The target is sirohydrochlorin cobaltochelatase from Streptomyces.

Target sequence: MLVVAVHGSTAPEAAATVGRLVRALGVPALVGHLDGQRPSLADVLARNPGATVVPLLLGDGFHRRVDIPAVARRFRCTVTDGLAEEPDVARAVHERLLAANGPGDAVVVAGAGSTRPHGNDGTRAAVRELSAAHPDIPVLDAYCAAASPTVPERGAQLENAGCRRITIAAHLLAPGRFTRALDALAAATSGVHAVSAPIADHPILARLVLNRYESVRPEVLAA

Starting minibinder: MTDEELRREFRRILRRFDFPPAEKREQEERHFRIYKRFRLSPSDAIQHFELTLEGVDREYRARR

In silico complex, binder last:
Amino acid sequence: MLVVAVHGSTAPEAAATVGRLVRALGVPALVGHLDGQRPSLADVLARNPGATVVPLLLGDGFHRRVDIPAVARRFRCTVTDGLAEEPDVARAVHERLLAANGPGDAVVVAGAGSTRPHGNDGTRAAVRELSAAHPDIPVLDAYCAAASPTVPERGAQLENAGCRRITIAAHLLAPGRFTRALDALAAATSGVHAVSAPIADHPILARLVLNRYESVRPEVLAA
Amino acid sequence: MTDEELRREFRRILRRFDFPPAEKREQEERHFRIYKRFRLSPSDAIQHFELTLEGVDREYRARR
């Protein structure tokens, strides 16, 4: 059984986004939540012995390194690698940037932010891919929390440098508090042209989740 | 950091890549113009340069 581990959010749009991802998988899948929402990952795994857990996370934080493996061990479930630094994640971010009429004259790749070593490597991987695609403008990272520079600081820096059509490329999975903060910043900052949509419901993400699931199935490993 | 010090850092970074000399000169000049036009800090200019070159190099390797 495929179980997608998600952070959890009270935003109604987050549940709809995860629902679109699950439908796009084309196989039976369950969702387990890491943070306060039901059903919890533990509840789902208790009812589904031998499940394969795919972490739907863009960072390598506490949930990815500690929480998910601990719950999976408790119920004898397999955990795949996450999605951090996958090139196809950067492709999904890039396509959502273009759909928002980016890149404009500068791009801010906005990650959630992490204090952990390598915790922001996924956001920097997206910067790497987007910079190569748009080599004549600045493409720079910024963070919603926990790391410097913040998205407002980066936006102000670029606006002060004369940028007038800054696009924020959201390196985020689902709508929630961070996407609301980015939208508010764009509304308050005339140089910020647009904010791209989060990526969990991008078709590329469904493909990545399936690839993770298929790569560790017992039949594949036994062959 | 002076402009010449920044250019030396760009050249040091370029030594990590197997680009033709003409391509290396073009990349140095392009990114120095970005640094000046957009008034990037030296650290942002170095980060932007390094990540751009890593992405370009990855695309070349992916094509053969």
């Amino acid at each position: 059984m495929l179980v997608v581990a998600v952070h959890g959010s009270t935003a109604p749009e987050a549940a709809a986004t995860v629902g679109r991802l699950v439908r796009a998988l084309g196989v039976p899948a369950l969702v387990g939540h890491l943070d306060g929402q039901r059903p919890s990952l533990a509840d789902v795994l208790a009812r589904n012995p031998g499940a394969t857990v795919v972490p739907l996370l863009l960072g390598d934080g506490f949930h990815r390194r500690v929480d998910i493996p601990a719950v999976a061990r408790r119920f004898r479930c397999t955990v795949t690698d996450g999605l951090a630094e996958e090139p196809d994640v950067a492709r999904a971010v890039h396509e959502r940037l273009l759909a928002a009429n980016g890149p404009g004259d500068a791009v801010v790749v906005a990650g959630a932010g992490s204090t952990r070593p390598h915790g922001n490597d996924g956001t920097r991987a997206a910067v790497r891919e987007l910079s190569a695609a748009h080599p004549d403008i600045p493409v720079l990272d910024a963070y919603c929390a926990a790391a410097s520079p913040t998205v407002p600081e980066r936006g102000a820096q670029l606006e002060n440098a004369g940028c007038r059509r800054i696009t924020i490329a959201a390196h985020l999975l689902a709508p929630g508090r961070f996407t609301r903060a980015l939208d508010a910043l764009a509304a308050a900052t005339s140089g910020v042209h647009a904010v791209s949509a989060p990526i969990a419901d991008h078709p590329i993400l469904a493909r990545l989740v399936l690839n993770r699931y298929e790569s560790v199935r017992p039949e594949v490993l036994a062959a | 950091m002076t402009d010449e010090e920044l250019r030396r850092e760009f050249r040091r970074i370029l030594r990590r890549f197997d680009f033709p000399p003409a391509e290396k000169r073009e990349q140095e000049e392009r990114h120095f113009r970005i640094y000046k036009r957009f008034r990037l800090s030296p650290s942002d200019a170095i980060q932007h340069f390094e990540l751009t070159l890593e992405g370009v190099d990855r695309e070349y390797r992916a094509r053969r």

All structures and binding effects described here are computed predictions, not measurements.

## Mutant 1: F38H

Problem: I can only afford mutants that improve binding. Does the binder swap F38H qualify?

Solution: It doesn't; predicted binding goes down. F38 sits in a binder loop, against target P138 and C163. With histidine, the binder has no reliable placement, perhaps because a smaller, polar ring suits this nonpolar patch poorly. The starting design remains the incumbent, the best so far.

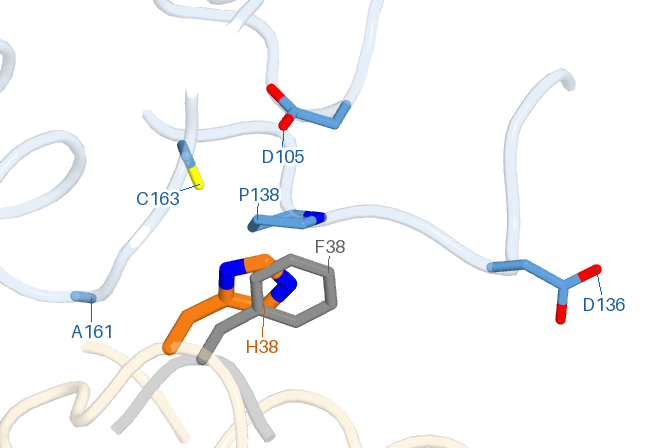
F38H near target D105, D136, P138, A161 and C163, with the old side chain gray, the new one orange and target residues blue. Only one of the repeated predictions is pictured each time, with dashes for its possible hydrogen bonds; the text goes by what most predictions agree on, which may be fewer bonds.

## Mutant 2: L51D

Problem: Up, down, or flat: binding after L51D?

Solution: Down, in the prediction. L51, on binder helix 3, rests against target V127 and R128. Aspartate offers less nonpolar surface, but the modelled complex is too uncertain to show whether that is the cause. The incumbent stays.

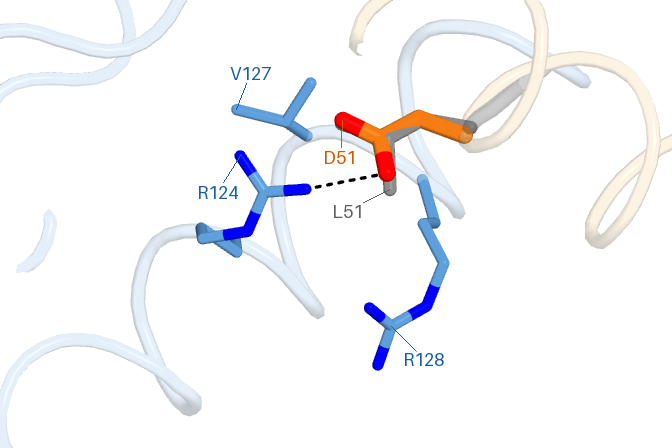
L51D beside target R124, V127 and R128.

## Mutant 3: Q47R

Problem: Consider Q47R. Does it raise, lower, or preserve binding?

Solution: It raises predicted binding. On helix 3, Q47 touches target R124 and hydrogen-bonds to target D141. Arginine makes a salt bridge with that aspartate, which apparently outweighs the nearby positive charges of target R124 and R154. Binder H48 also shifts its packing from target P138 to L140. Q47R joins the incumbent.

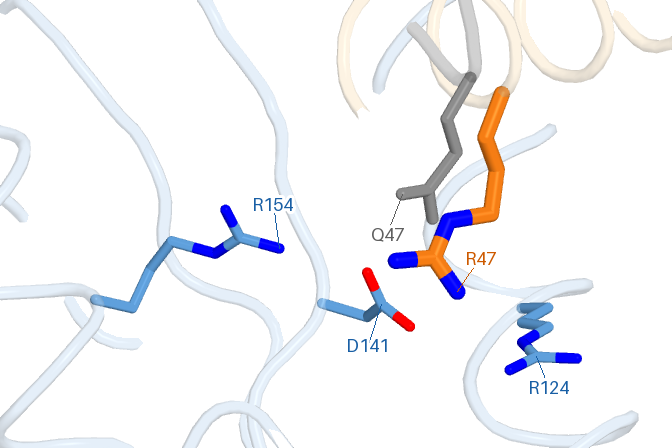
Q47R among target R124, D141 and R154.

## Mutant 4: L51D

Problem: Sorry to ask again, but is L51D favourable now that the binder carries R47?

Solution: No, it is predicted to be unfavourable. The swap again removes the leucine lying against target V127 and R128, and again no dependable complex emerges. The incumbent keeps L51.

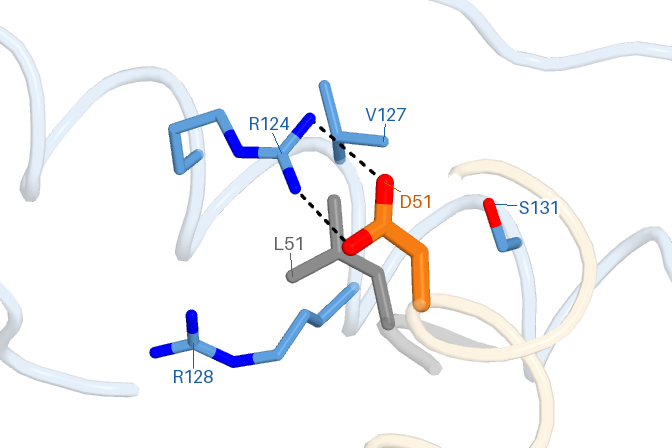
L51D with target R124, V127, R128 and S131.

## Mutant 5: I34E, H48R, E54R

Problem: How do I34E, H48R and E54R together change affinity?

Solution: They probably lower it sharply, by the prediction. I34, on helix 2, grazes target P135 through P138. On helix 3, H48 hydrogen-bonds to the backbone of target V139 and touches target L140, while E54 forms a salt bridge with target R128. The mutant cannot be placed with confidence. Binder R54 might repel that arginine and R48 might not fit, but the blame cannot be divided. None is kept.

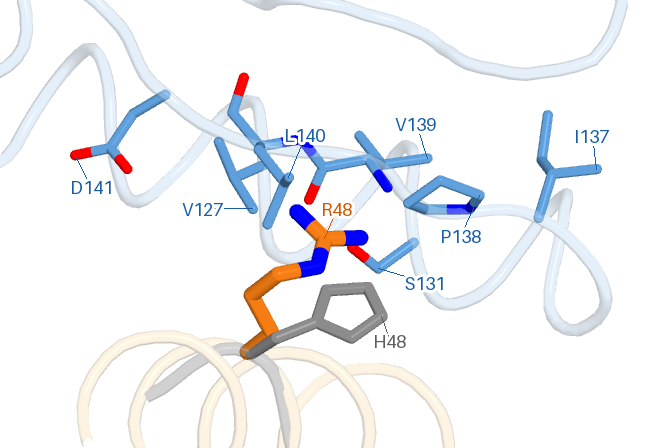
H48R laid onto the earlier design's pose, near target V127, S131 and I137 through D141.

## Mutant 6: F38H, L51D

Problem: My budget covers only improvements. Does F38H with L51D qualify?

Solution: It doesn't; predicted binding falls steeply. F38 covers target P138, A161 and C163, and L51 covers target V127 and R128. Making both polar plausibly weakens two separate patches at once, and no clear binding mode remains. The incumbent stands.

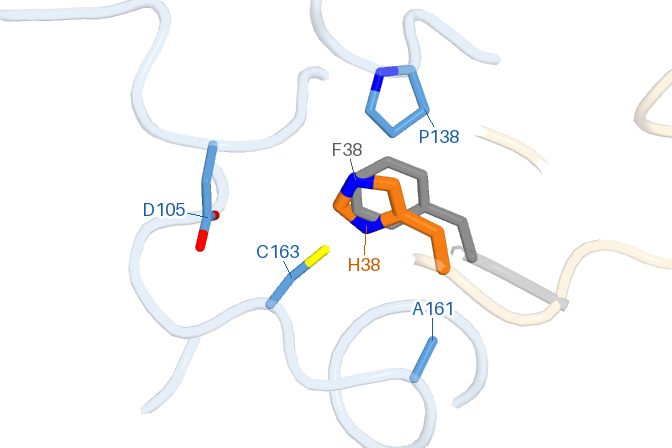
F38H near target D105, P138, A161 and C163.

## Mutant 7: Q27H, L51D

Problem: Up, down, or flat: binding after Q27H with L51D?

Solution: Up, as computed. D51 keeps the packing against target V127 and R128 and adds a salt bridge to target R124. Binder R30 and H48 gain packing against target D136 and P138, respectively. Only Q27H separates this design from mutant 4, yet neither residue at that helix 2 position steadily touches the target, so the contacts do not explain its effect. Both swaps enter the incumbent.

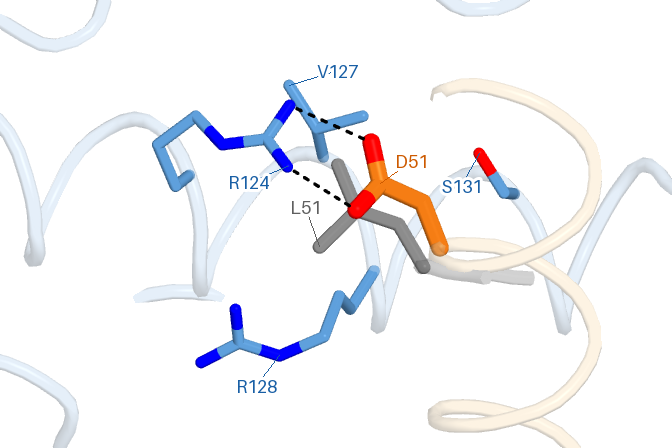
L51D alongside target R124, V127, R128 and S131.

## Mutant 8: H31V

Problem: Consider H31V. Does it raise, lower, or preserve binding?

Solution: It lowers modelled binding. H31, on helix 2, only brushes target P135, and valine makes no lasting contact. Elsewhere, binder H48 loses its packing against target V139 and L140, as does binder T52 against target S131. H31 may therefore help position helix 3, and it stays.

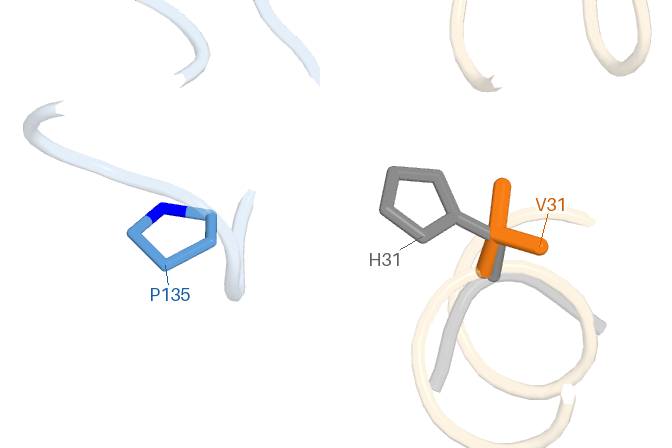
H31V beside target P135.

## Mutant 9: I34E

Problem: Sorry to bother you, but is I34E favourable on its own?

Solution: No, it is predicted to be strongly unfavourable. Binder I34 lies against target D136. Glutamate would put one negative charge beside another, a likely reason why the mutant finds no convincing placement. The incumbent keeps I34.

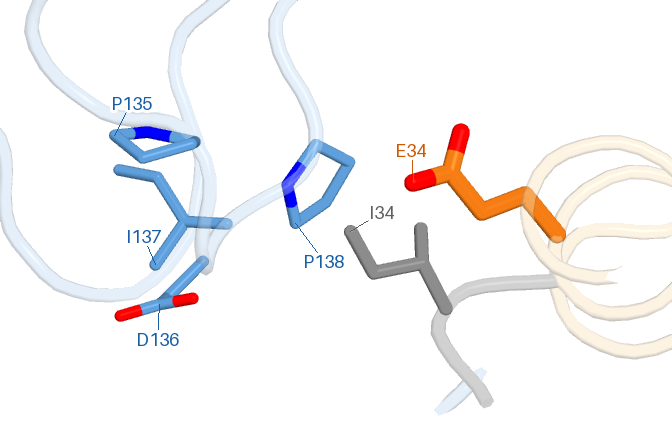
I34E near target P135, D136, I137 and P138.

## Mutant 10: E4R, R47A

Problem: How does E4R with R47A change affinity?

Solution: It is expected to lower it greatly. E4, on helix 1, has no stable target contact, whereas R47 pairs with target D141. Losing that salt bridge is the natural suspect, but the swaps come together and the resulting complex is uncertain. Neither is kept.

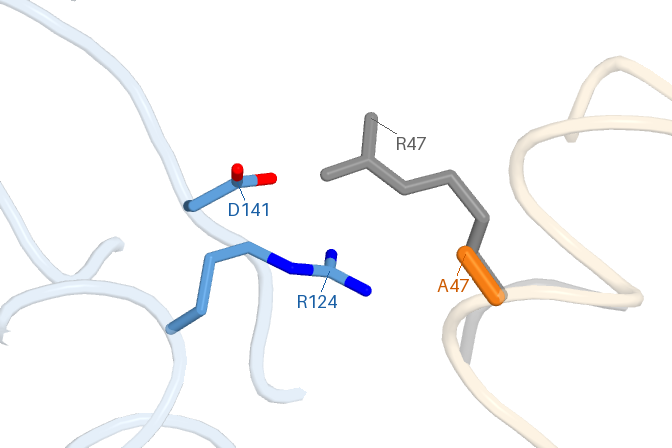
R47A with target R124 and D141.

## Mutant 11: D51L

Problem: I can only pay for better binding. Does the reversal D51L qualify?

Solution: It doesn't; predicted binding is about flat. Leucine still meets target V127 and R128 but gives up the salt bridge to target R124. Binder R30 loses its bridge to target D136, and binder H48 its packing against target P138 and V139. Leucine's greater nonpolar surface may compensate. The incumbent retains D51.

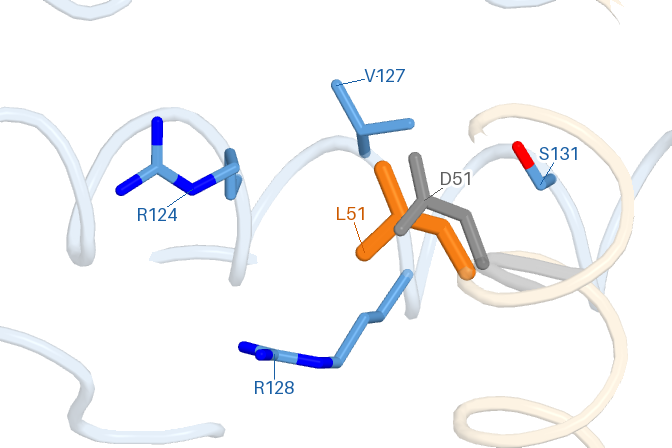
D51L beside target R124, V127, R128 and S131.

## Mutant 12: R37M

Problem: Up, down, or flat: binding after R37M?

Solution: Down, as modelled. Both side chains only skim target A161. Binder F38 gains packing against that alanine, while binder R58 loses contact with target P87. These small shifts do not clearly explain the drop. R37 stays.

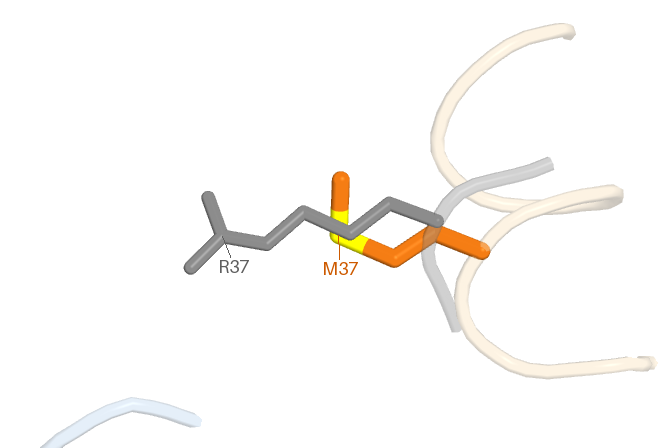
R37M, with no target residue close enough to draw.

## Mutant 13: R39W

Problem: Consider R39W. Does it raise, lower, or preserve binding?

Solution: It lowers predicted binding. From the binder loop, R39 hydrogen-bonds to the backbone of target N160. Tryptophan loses that bond and hardly reaches target A161, so its bulky ring seems to offer little in return. The incumbent is unchanged.

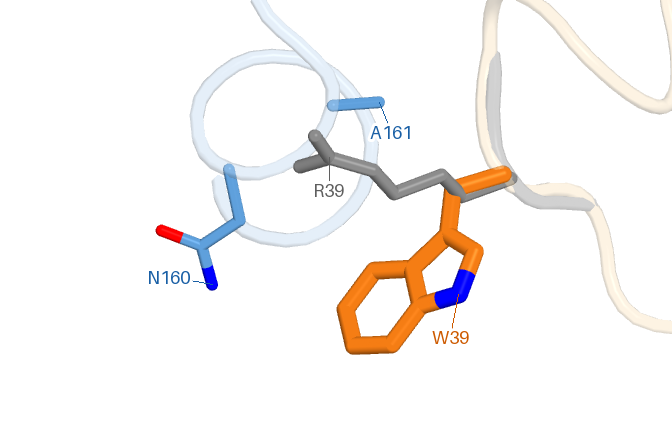
R39W near target N160 and A161.

## Mutant 14: E59Q

Problem: Could I trouble you to say whether E59Q is favourable for binding?

Solution: Yes, it is predicted to be favourable. E59, on helix 3, makes only glancing contact with target A132. Glutamine hydrogen-bonds to both the side chain and backbone of target E129. The gain probably arises because an amide can donate hydrogen bonds where a carboxylate would be repelled. E59Q is carried forward.

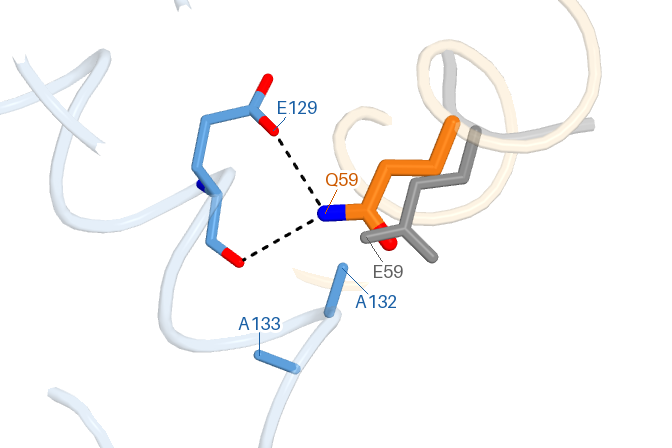
E59Q with target E129, A132 and A133.

## Mutant 15: T2S, R47D, D51L

Problem: How do T2S, R47D and D51L together change affinity?

Solution: They probably raise it, by the prediction. Binder loop position 2 has no steady contact before or after. D47 takes over the salt bridge to target R124 from binder D51, though it now faces a like charge in target D141, arginine's former partner. L51 packs against target V127 and R128, and binder T52 gains a hydrogen bond to target S131. Having charge at 47 and a nonpolar group at 51 may divide the work better, but no single swap can be credited. All three join the incumbent.

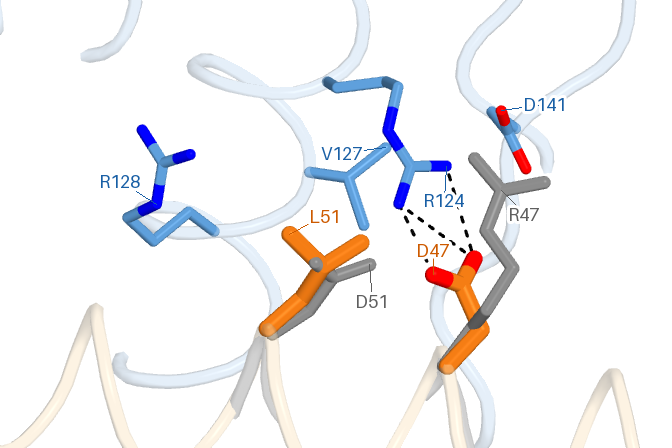
D51L and R47D among target R124, V127, R128 and D141.

## Mutant 16: R39P

Problem: I only have budget for gains in binding. Does R39P qualify?

Solution: It qualifies; computed binding goes up. Proline gives up the hydrogen bond to target N160 but settles against target A161. Binder F38 and L40 gain packing against target G162 and L140, respectively, and binder H48 adds a hydrogen bond to the backbone of target I137. Unlike tryptophan, proline restricts the backbone, which may hold the loop in a shape that fits. R39P is kept.

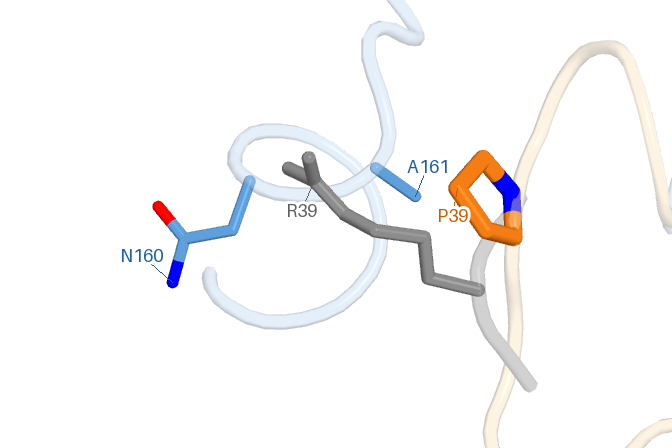
R39P beside target N160 and A161.

## Mutant 17: E54D, R58L

Problem: Up, down, or flat: binding after E54D with R58L?

Solution: Down, in the prediction. On helix 3, the shorter D54 still touches target R128 but loses the salt bridge. R58 lies against target P87 and forms a salt bridge with target E129, whereas leucine merely grazes target R128. Binder Q59 also loses a hydrogen bond to target E129, though binder T52 gains contact with target P135. The lost charge pairs are the likely cost, with neither swap isolated. The incumbent stays.

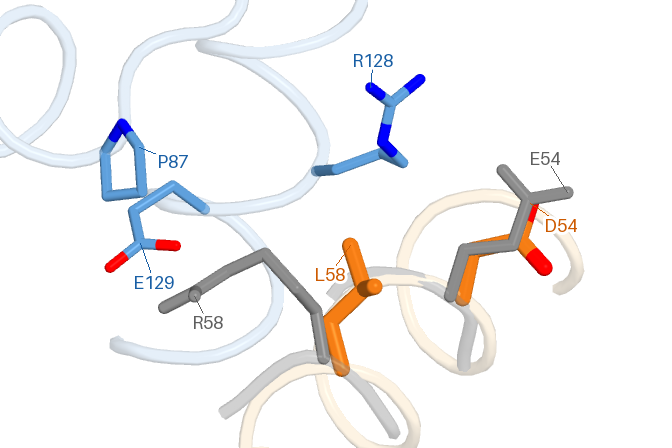
R58L and E54D near target P87, R128 and E129.

## What the target wants

The best design is mutant 16, predicted to bind far better than the start, with a confidently modelled interface. It carries T2S, Q27H, R39P, Q47D and E59Q.

Final sequence: MSDEELRREFRRILRRFDFPPAEKREHEERHFRIYKRFPLSPSDAIDHFELTLEGVDRQYRARR

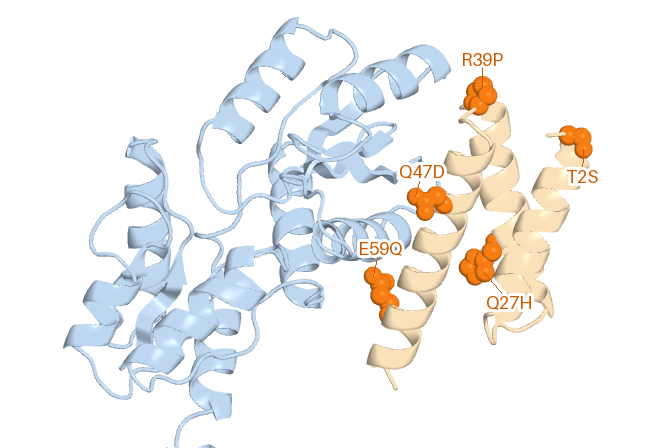
The final complex, with the target pale blue, the binder pale orange and side chains that differ from the start as orange spheres.

The predictions favour a helix 3 that answers the target's charges. Acidic binder residues D44, D47 and E54 pair with target R154, R124 and R128, respectively, while binder R58 and the neutral amide of Q59 engage target E129. Position 47 lies between opposite charges and can form a salt bridge with either sign. Binder H48 hydrogen-bonds to the backbone of target I137 and V139, and binder T52 to target S131.

They also favour nonpolar packing: binder I34 against target D136 through P138, binder F38 against target P138 and A161 through C163, and a compact proline at 39 against target A161. Leucine suits binder position 51, over target V127 and R128, where aspartate holds up only in designs carrying H27.

The predictions argue against glutamate at binder position 34, histidine at 38, tryptophan at 39, and removing the salt bridges at 54 and 58 together. They also disfavour H31V and R37M, so a residue with little target contact is not necessarily free to change.